# A nanobody against a Pseudomonas DUF1652 protein

The target was a DUF1652 domain-containing protein from an unclassified Pseudomonas: MFLSALELRNIIESSFLPKRCQCTLSPDLSMTVKVYSDRETDHLDLFVTGIDAQRLNGCREIKELLVGLRSDLEHHVIEHPYSSKSKAH

The starting binder was this nanobody: QVQLVESGGGLVQPGGRLRLSCAASGFTFRIFIMQWYRQSPGTERELVAAILIKVGITDYGDSVKGRFTISRDNAKTTVYLEMNSLKPEDTATYYCSALEGATEYWGRGTQVTVSS

A model of the two together, with the target as the first chain:
Amino acid sequence: MFLSALELRNIIESSFLPKRCQCTLSPDLSMTVKVYSDRETDHLDLFVTGIDAQRLNGCREIKELLVGLRSDLEHHVIEHPYSSKSKAH
Amino acid sequence: QVQLVESGGGLVQPGGRLRLSCAASGFTFRIFIMQWYRQSPGTERELVAAILIKVGITDYGDSVKGRFTISRDNAKTTVYLEMNSLKPEDTATYYCSALEGATEYWGRGTQVTVSS
């Protein structure tokens, strides 16, 4: 069963409340996540690019993404390309 | 703070059935994923079942697939684990887990014992 782009964006954007989160999906299914500061207008607390949305098709994959993004936010890793633990060549 | 309350565990004979419940409360935002894990003495905790609350997508551990069913009641933020065709190997403490955003919370667990 596949998530729609809308459903996936809703899950991710809602996962960081009360912080504003913007999740965008490009035509090649590369996803970008921005989490904004709740105290500084237009300041980003997190900016992660290159997320492969096609791999986000189950509870485990979505949990891993969200936990990783939260960890980055907590450790002040503000801007980076996404790296998945399950990456294969 | 999120609190998770499991119920429905007990002693049952092989081939029997049980239904576990896990009710979530105390959350400020939305619970996205709820899960059942289990652990037997001397083993690592293993995933039994998971559900994406809003959309109903489910995952199962290989050892329970086809025998166990996770379901939800979104009005109460409660999940159920229907356990059929129970085997002695299913004997374990069953733990409920939930994600509020990316923060993971755990219940105290409920004991399931399958023995003749």
């Amino acid at each position: 069963m596949f998530l729609s782009a809308l459903e996936l964006r809703n899950i991710i954007e809602s996962s960081f409340l009360p912080k504003r989160c913007q999740c965008t999906l490009s035509p090649d299914l590369s996803m970008t996540v921005k989490v904004y500061s709740d105290r500084e207008t237009d300041h980003l607390d997190l900016f992660v690019t290159g997320i492969d949305a096609q791999r986000l098709n189950g509870c485990r994959e979505i949990k891993e993404l969200l936990v990783g993004l939260r960890s980055d936010l907590e450790h002040h890793v503000i801007e980076h390309p996404y790296s998945s633990k399950s990456k294969a060549h | 703070q999120v609190q998770l309350v499991e119920s429905g565990g007990g002693l049952v004979q092989p081939g029997g059935r049980l239904r576990l419940s896990c009710a979530a409360s105390g959350f400020t935002f939305r619970i996205f994923i709820m899960q059942w894990y289990r652990q037997s003495p001397g083993t690592e905790r293993e995933l039994v079942a998971a559900i994406l609350i809003k959309v109903g997508i489910t995952d199962y551990g290989d050892s329970v697939k086809g025998r166990f069913t996770i379901s939800r009641d979104n009005a109460k933020t409660t999940v159920y684990l229907e356990m059929n065709s129970l085997k002695p190997e299913d004997t374990a403490t069953y733990y409920c887990s939930a994600l509020e955003g990316a923060t993971e919370y755990w219940g105290r667990g409920t004991q399931v014992t399958v023995s003749s």

Numbering is sequential along each chain and follows no antibody scheme. All structures and effects on binding were computational judgments from a structure prediction model, not measurements.

The site was mostly helical. The binder's CDR1 lay against target I11, S14, S15 and L17, while CDR2 covered target L3, E7, I11 and C59, and CDR3 reached target L66 and R70. Target K63 was surrounded: binder I33 and L99 packed against it, framework Y37 hydrogen-bonded to it, and E104 supplied a salt bridge.

## The CDR1 and CDR2 edges

The first step made the CDR1 replacements F29W and R30I, and predicted affinity hardly moved. The larger ring kept phenylalanine's contact with target L17 and extended to P18, while isoleucine gave up arginine's faint touch on target N10 and S14. A gain may have offset a loss, and neither replacement was kept.

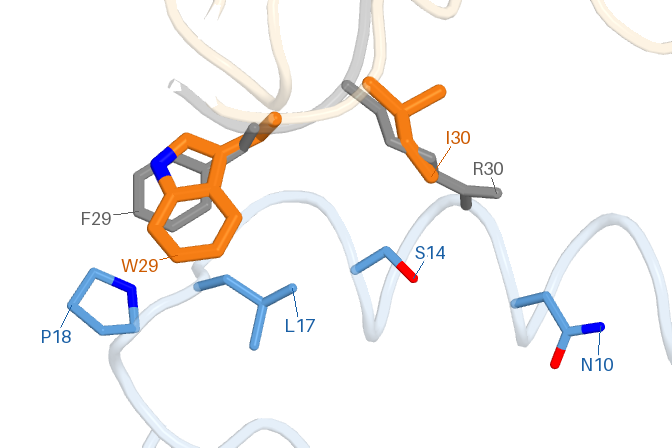
F29W and R30I near target N10, S14, L17 and P18, with old side chains gray, new ones orange and target residues blue. Here and below, any dashes link polar atoms that lie close in one sampled model; some don't hold up in repeat predictions, and the text doesn't count them.

With D59S in CDR2, computed binding went down sharply. The aspartate had only grazed target C59 and R60, yet with serine the binder could not be placed reliably. Such light contacts did not explain the loss, and the starting design stayed.

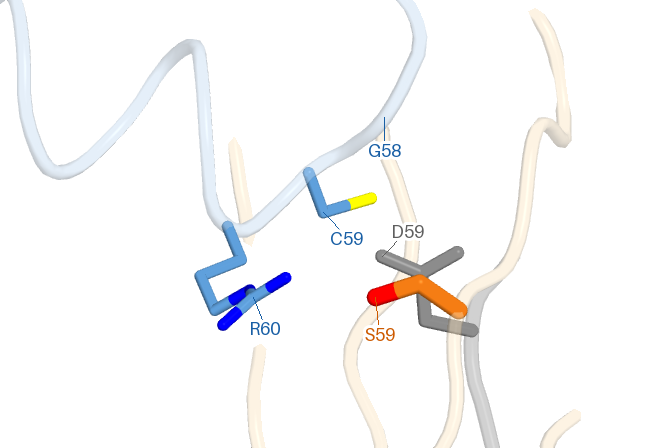
D59S with target G58, C59 and R60.

Pairing F29Y in CDR1 with K54S in CDR2 increased predicted affinity. Tyrosine preserved the aromatic packing against target L17, and serine hydrogen-bonded to target E7, where the flexible lysine had found no lasting partner. Binder Q35 and A102 also gained contact with target K63 and F16, respectively. This step could not divide the credit, but the pair became the best design so far.

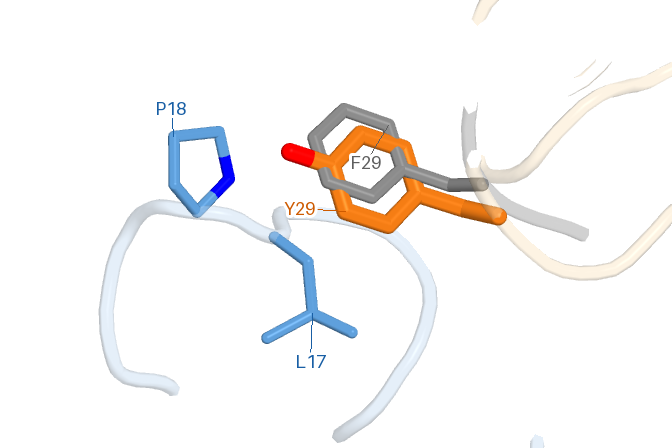
F29Y beside target L17 and P18.

D59Q left computed binding essentially level. In place of aspartate's glancing contacts, glutamine lay against target R60 and hydrogen-bonded to its backbone. Given the serine result, this position perhaps needed size more than charge. Aspartate was retained.

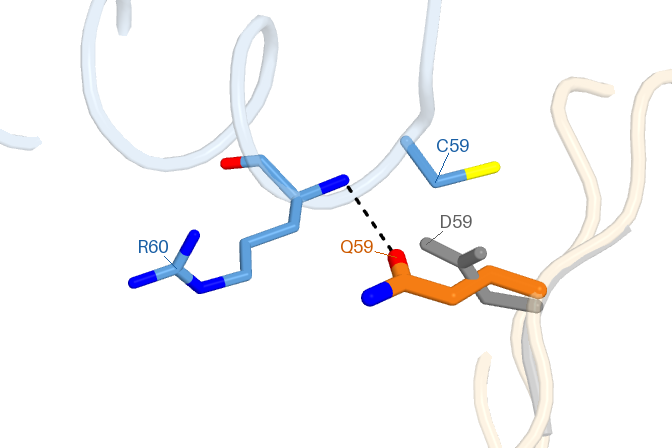
D59Q with target C59 and R60.

Y29R decreased predicted affinity and was set aside. It removed the ring from target L17 and put a positive charge near target R70, so lost nonpolar packing and repulsion were both plausible causes.

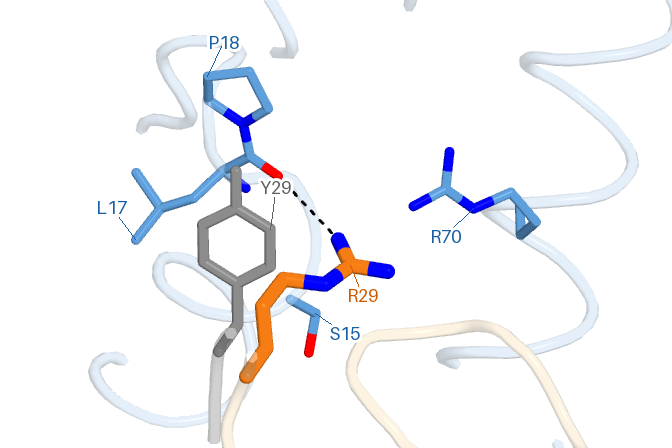
Y29R among target S15, L17, P18 and R70.

## The center, around target K63 and I11

L99E, in CDR3, was expected to hurt binding. Glutamate traded leucine's packing against target K63 for salt bridges to K63 and R70, while binder I33 lost target I62 and K63. The ion pairs probably failed to repay the cost of stripping water from a carboxylate and loosening nearby packing. Leucine stayed.

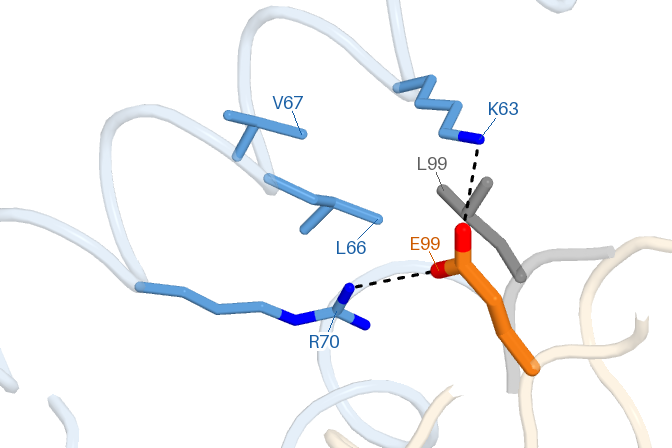
L99E facing target K63, L66, V67 and R70.

When F32Y in CDR1 was combined with G101A in CDR3, computed binding went down. Tyrosine held target I11 and S15 but exchanged S14 for L66, and alanine, like glycine, only skimmed the target. Binder I33 lost target I62, binder A102 lost target F16, and the bond from binder S54 to target E7 disappeared. Added bulk at either position may have shifted the loops, and both replacements were dropped.

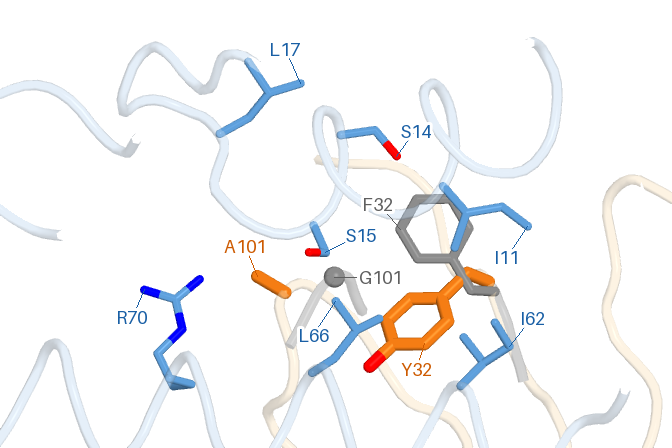
F32Y and G101A with target I11, S14, S15, L17, L66 and R70.

The next step joined I57T in CDR2 to L99F in CDR3, and predicted affinity decreased. Binder residue 57 moved from target M1 to F2, and the ring at 99 reached target V67 as well as K63. However, binder I33 and Q35 both lost their packing against that lysine. The ring may have crowded them, though the threonine could also have been responsible. Neither was carried forward.

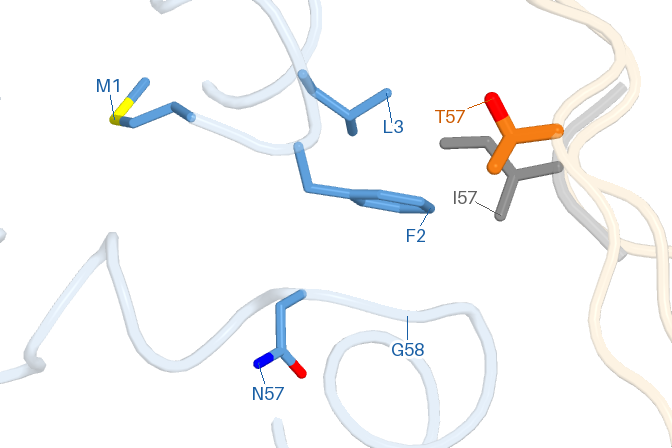
I57T near target M1, F2, L3, N57 and G58.

## The flanks, from target C59 and M1 to L17

I51L, in CDR2, made no appreciable difference to computed binding. Both isomers merely brushed target C59, so their shape presumably mattered little to the interface. Isoleucine remained.

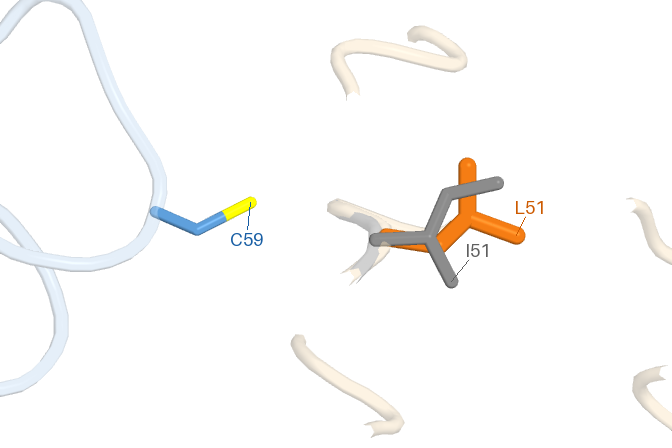
I51L beside target C59.

Y29F, a return to the starting residue, lowered predicted affinity. The ring still met target L17, but binder I33 and L52 lost target I62, and binder A102 lost target F16. Because binder S54 was unchanged, this isolated a contribution from tyrosine, which was kept. Its hydroxyl had no evident target partner and may have acted by influencing how the loops sat.

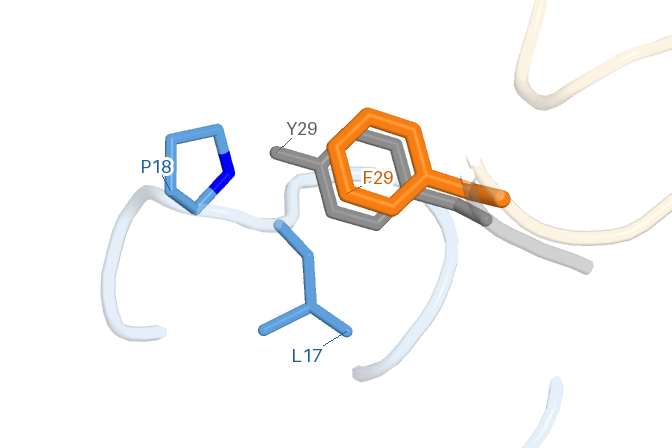
Y29F with target L17 and P18.

After F32L in CDR1 and I57W in CDR2, computed binding stayed about where it was. Leucine retained target S15 but lost I11 and S14. Tryptophan spread from isoleucine's partner, target M1, onto L3, N57, G58 and I62, while binder D59 came near the like charge of target E61. Gains and losses may have canceled, and the best design so far was unchanged.

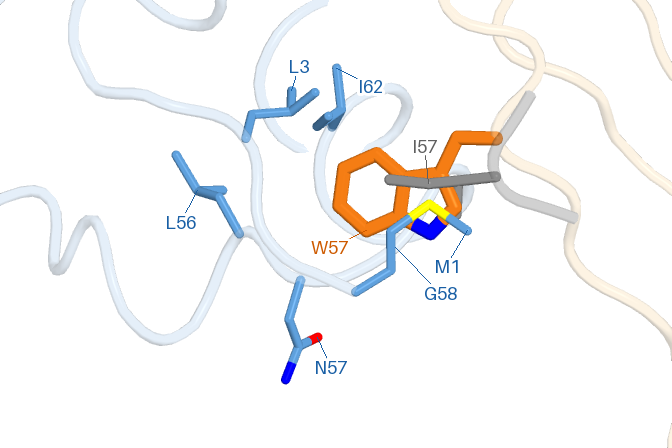
I57W among target M1, L3, N57, G58 and I62.

## CDR3 and CDR1 across the target helices

With T103W in CDR3, predicted affinity increased. Threonine had scarcely reached target R70, whereas tryptophan lay against both R70 and F16. A broad indole suits an aromatic neighbor and the flat end of an arginine, which likely explained the gain. This became the best design so far.

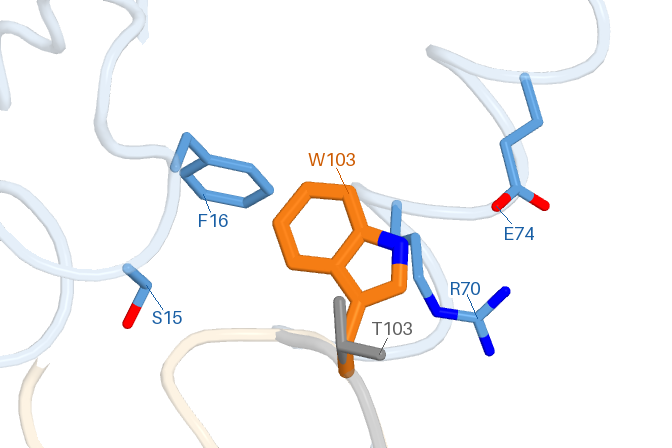
T103W with target S15, F16, R70 and E74.

F32Y together with L99Y sent computed binding far down. Binder Y32 again exchanged target S14 for L66, and Y99, like leucine, contacted target K63. Elsewhere, binder L52 slipped from target I11 to C59, and binder A102 lost target F16 and L66. The center may have lacked room for the bulkier side chains, and the pair was discarded.

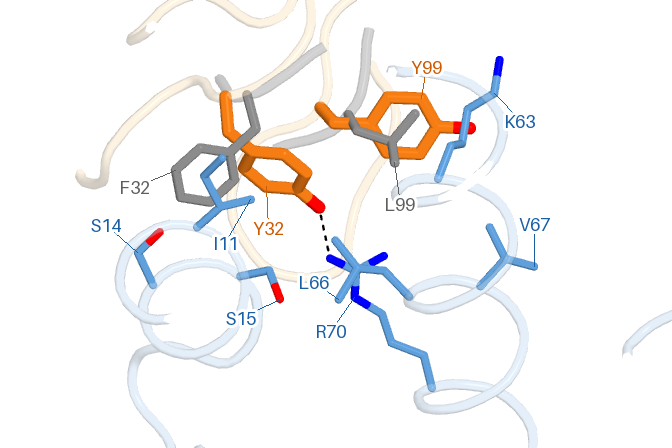
F32Y and L99Y facing target I11, S14, S15, K63 and L66.

Q35M, in CDR1, was expected to be roughly neutral. Methionine kept the packing against target K63 but lost glutamine's hydrogen bond to it, and a backbone hydrogen bond between binder A102 and target R70 also went. Neither bond seemed essential, but glutamine stayed.

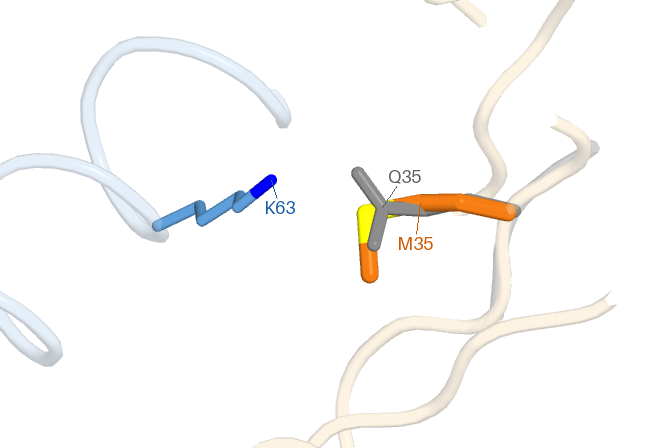
Q35M beside target K63.

Combining I33N in CDR1 with L99A in CDR3 decreased predicted affinity steeply. Isoleucine had covered target I62 and K63, and leucine had also lain against that lysine. Without them, no dependable binding arrangement emerged. Lost hydrophobic surface was the likely cause, though the two effects could not be separated. Both original residues remained.

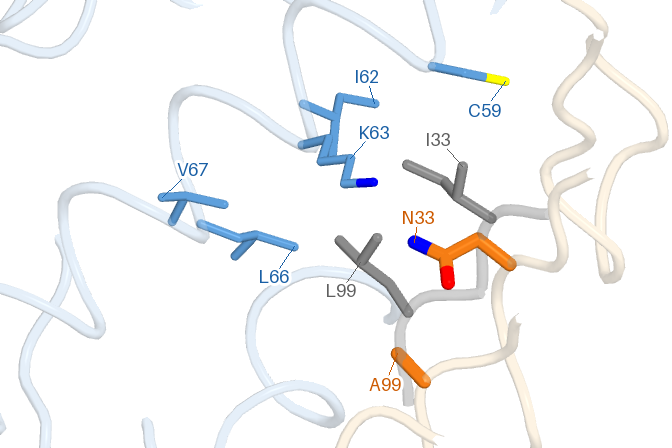
I33N and L99A with target C59, I62, K63, L66 and V67.

For F32Q, in CDR1, computed binding went up. Phenylalanine had simply rested against target I11, S14 and S15. Glutamine packed against target I11 and L66 while hydrogen-bonding to the I11 backbone and both serines, so its amide probably suited this partly polar patch better than a ring. Binder W103 also gained a hydrogen bond to target E74. The replacement was kept.

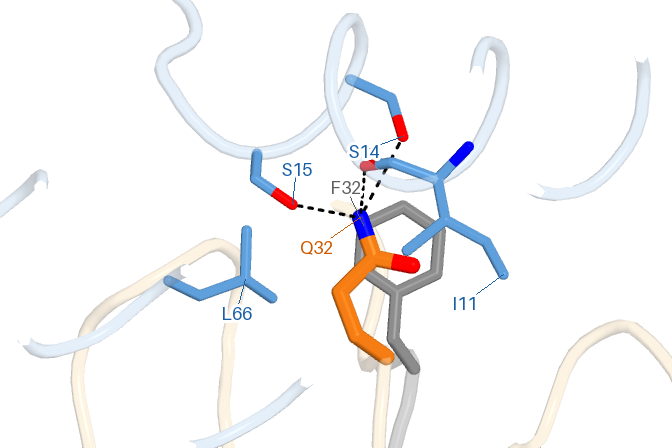
F32Q among target I11, S14, S15 and L66.

## The whole interface

The best design overall carried F29Y, F32Q, K54S and T103W, with a confidently modelled interface and far higher predicted affinity than the start: QVQLVESGGGLVQPGGRLRLSCAASGFTYRIQIMQWYRQSPGTERELVAAILISVGITDYGDSVKGRFTISRDNAKTTVYLEMNSLKPEDTATYYCSALEGAWEYWGRGTQVTVSS

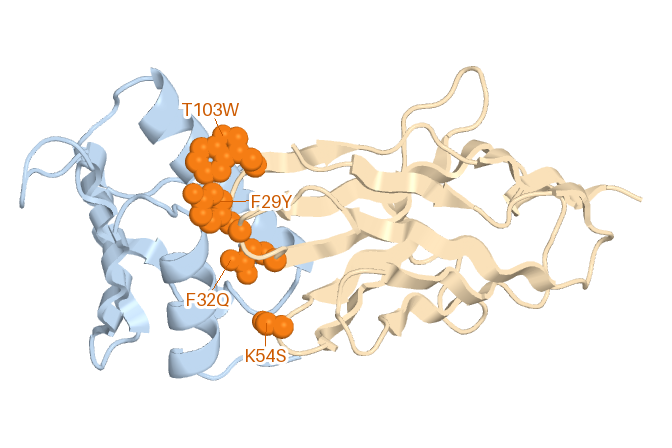
The final complex, with the target pale blue, the binder pale orange and side chains that differ from the start as orange spheres.

At the center, the predictions favored enclosing target K63 with aliphatic side chains at binder 33 and 99, supported by polar partners at 37 and 104, which were never varied. Glutamine and methionine served about equally at binder 35. Binder 32 did best with an amide able to hydrogen-bond to target S14, S15 and the I11 backbone.

Around that center, they favored tyrosine at binder 29 against target L17 and P18, and tryptophan at binder 103 against target F16 and R70. Nonpolar binder L52, V55 and I57 covered the target's N-terminal patch, and binder A102 fitted against target F16, L66 and R70. Serine at binder 54 was never tested alone, and its bond to target E7 was not among the final contacts.

The predictions argued against arginine at binder 29, glutamate at 99 and serine at 59. With less certainty, because these came in pairs, they also disfavored tyrosine at 32, aromatic rings at 99, and removing hydrophobic bulk from 33 and 99 together. New contacts, even salt bridges, were not expected to help when they displaced the central packing.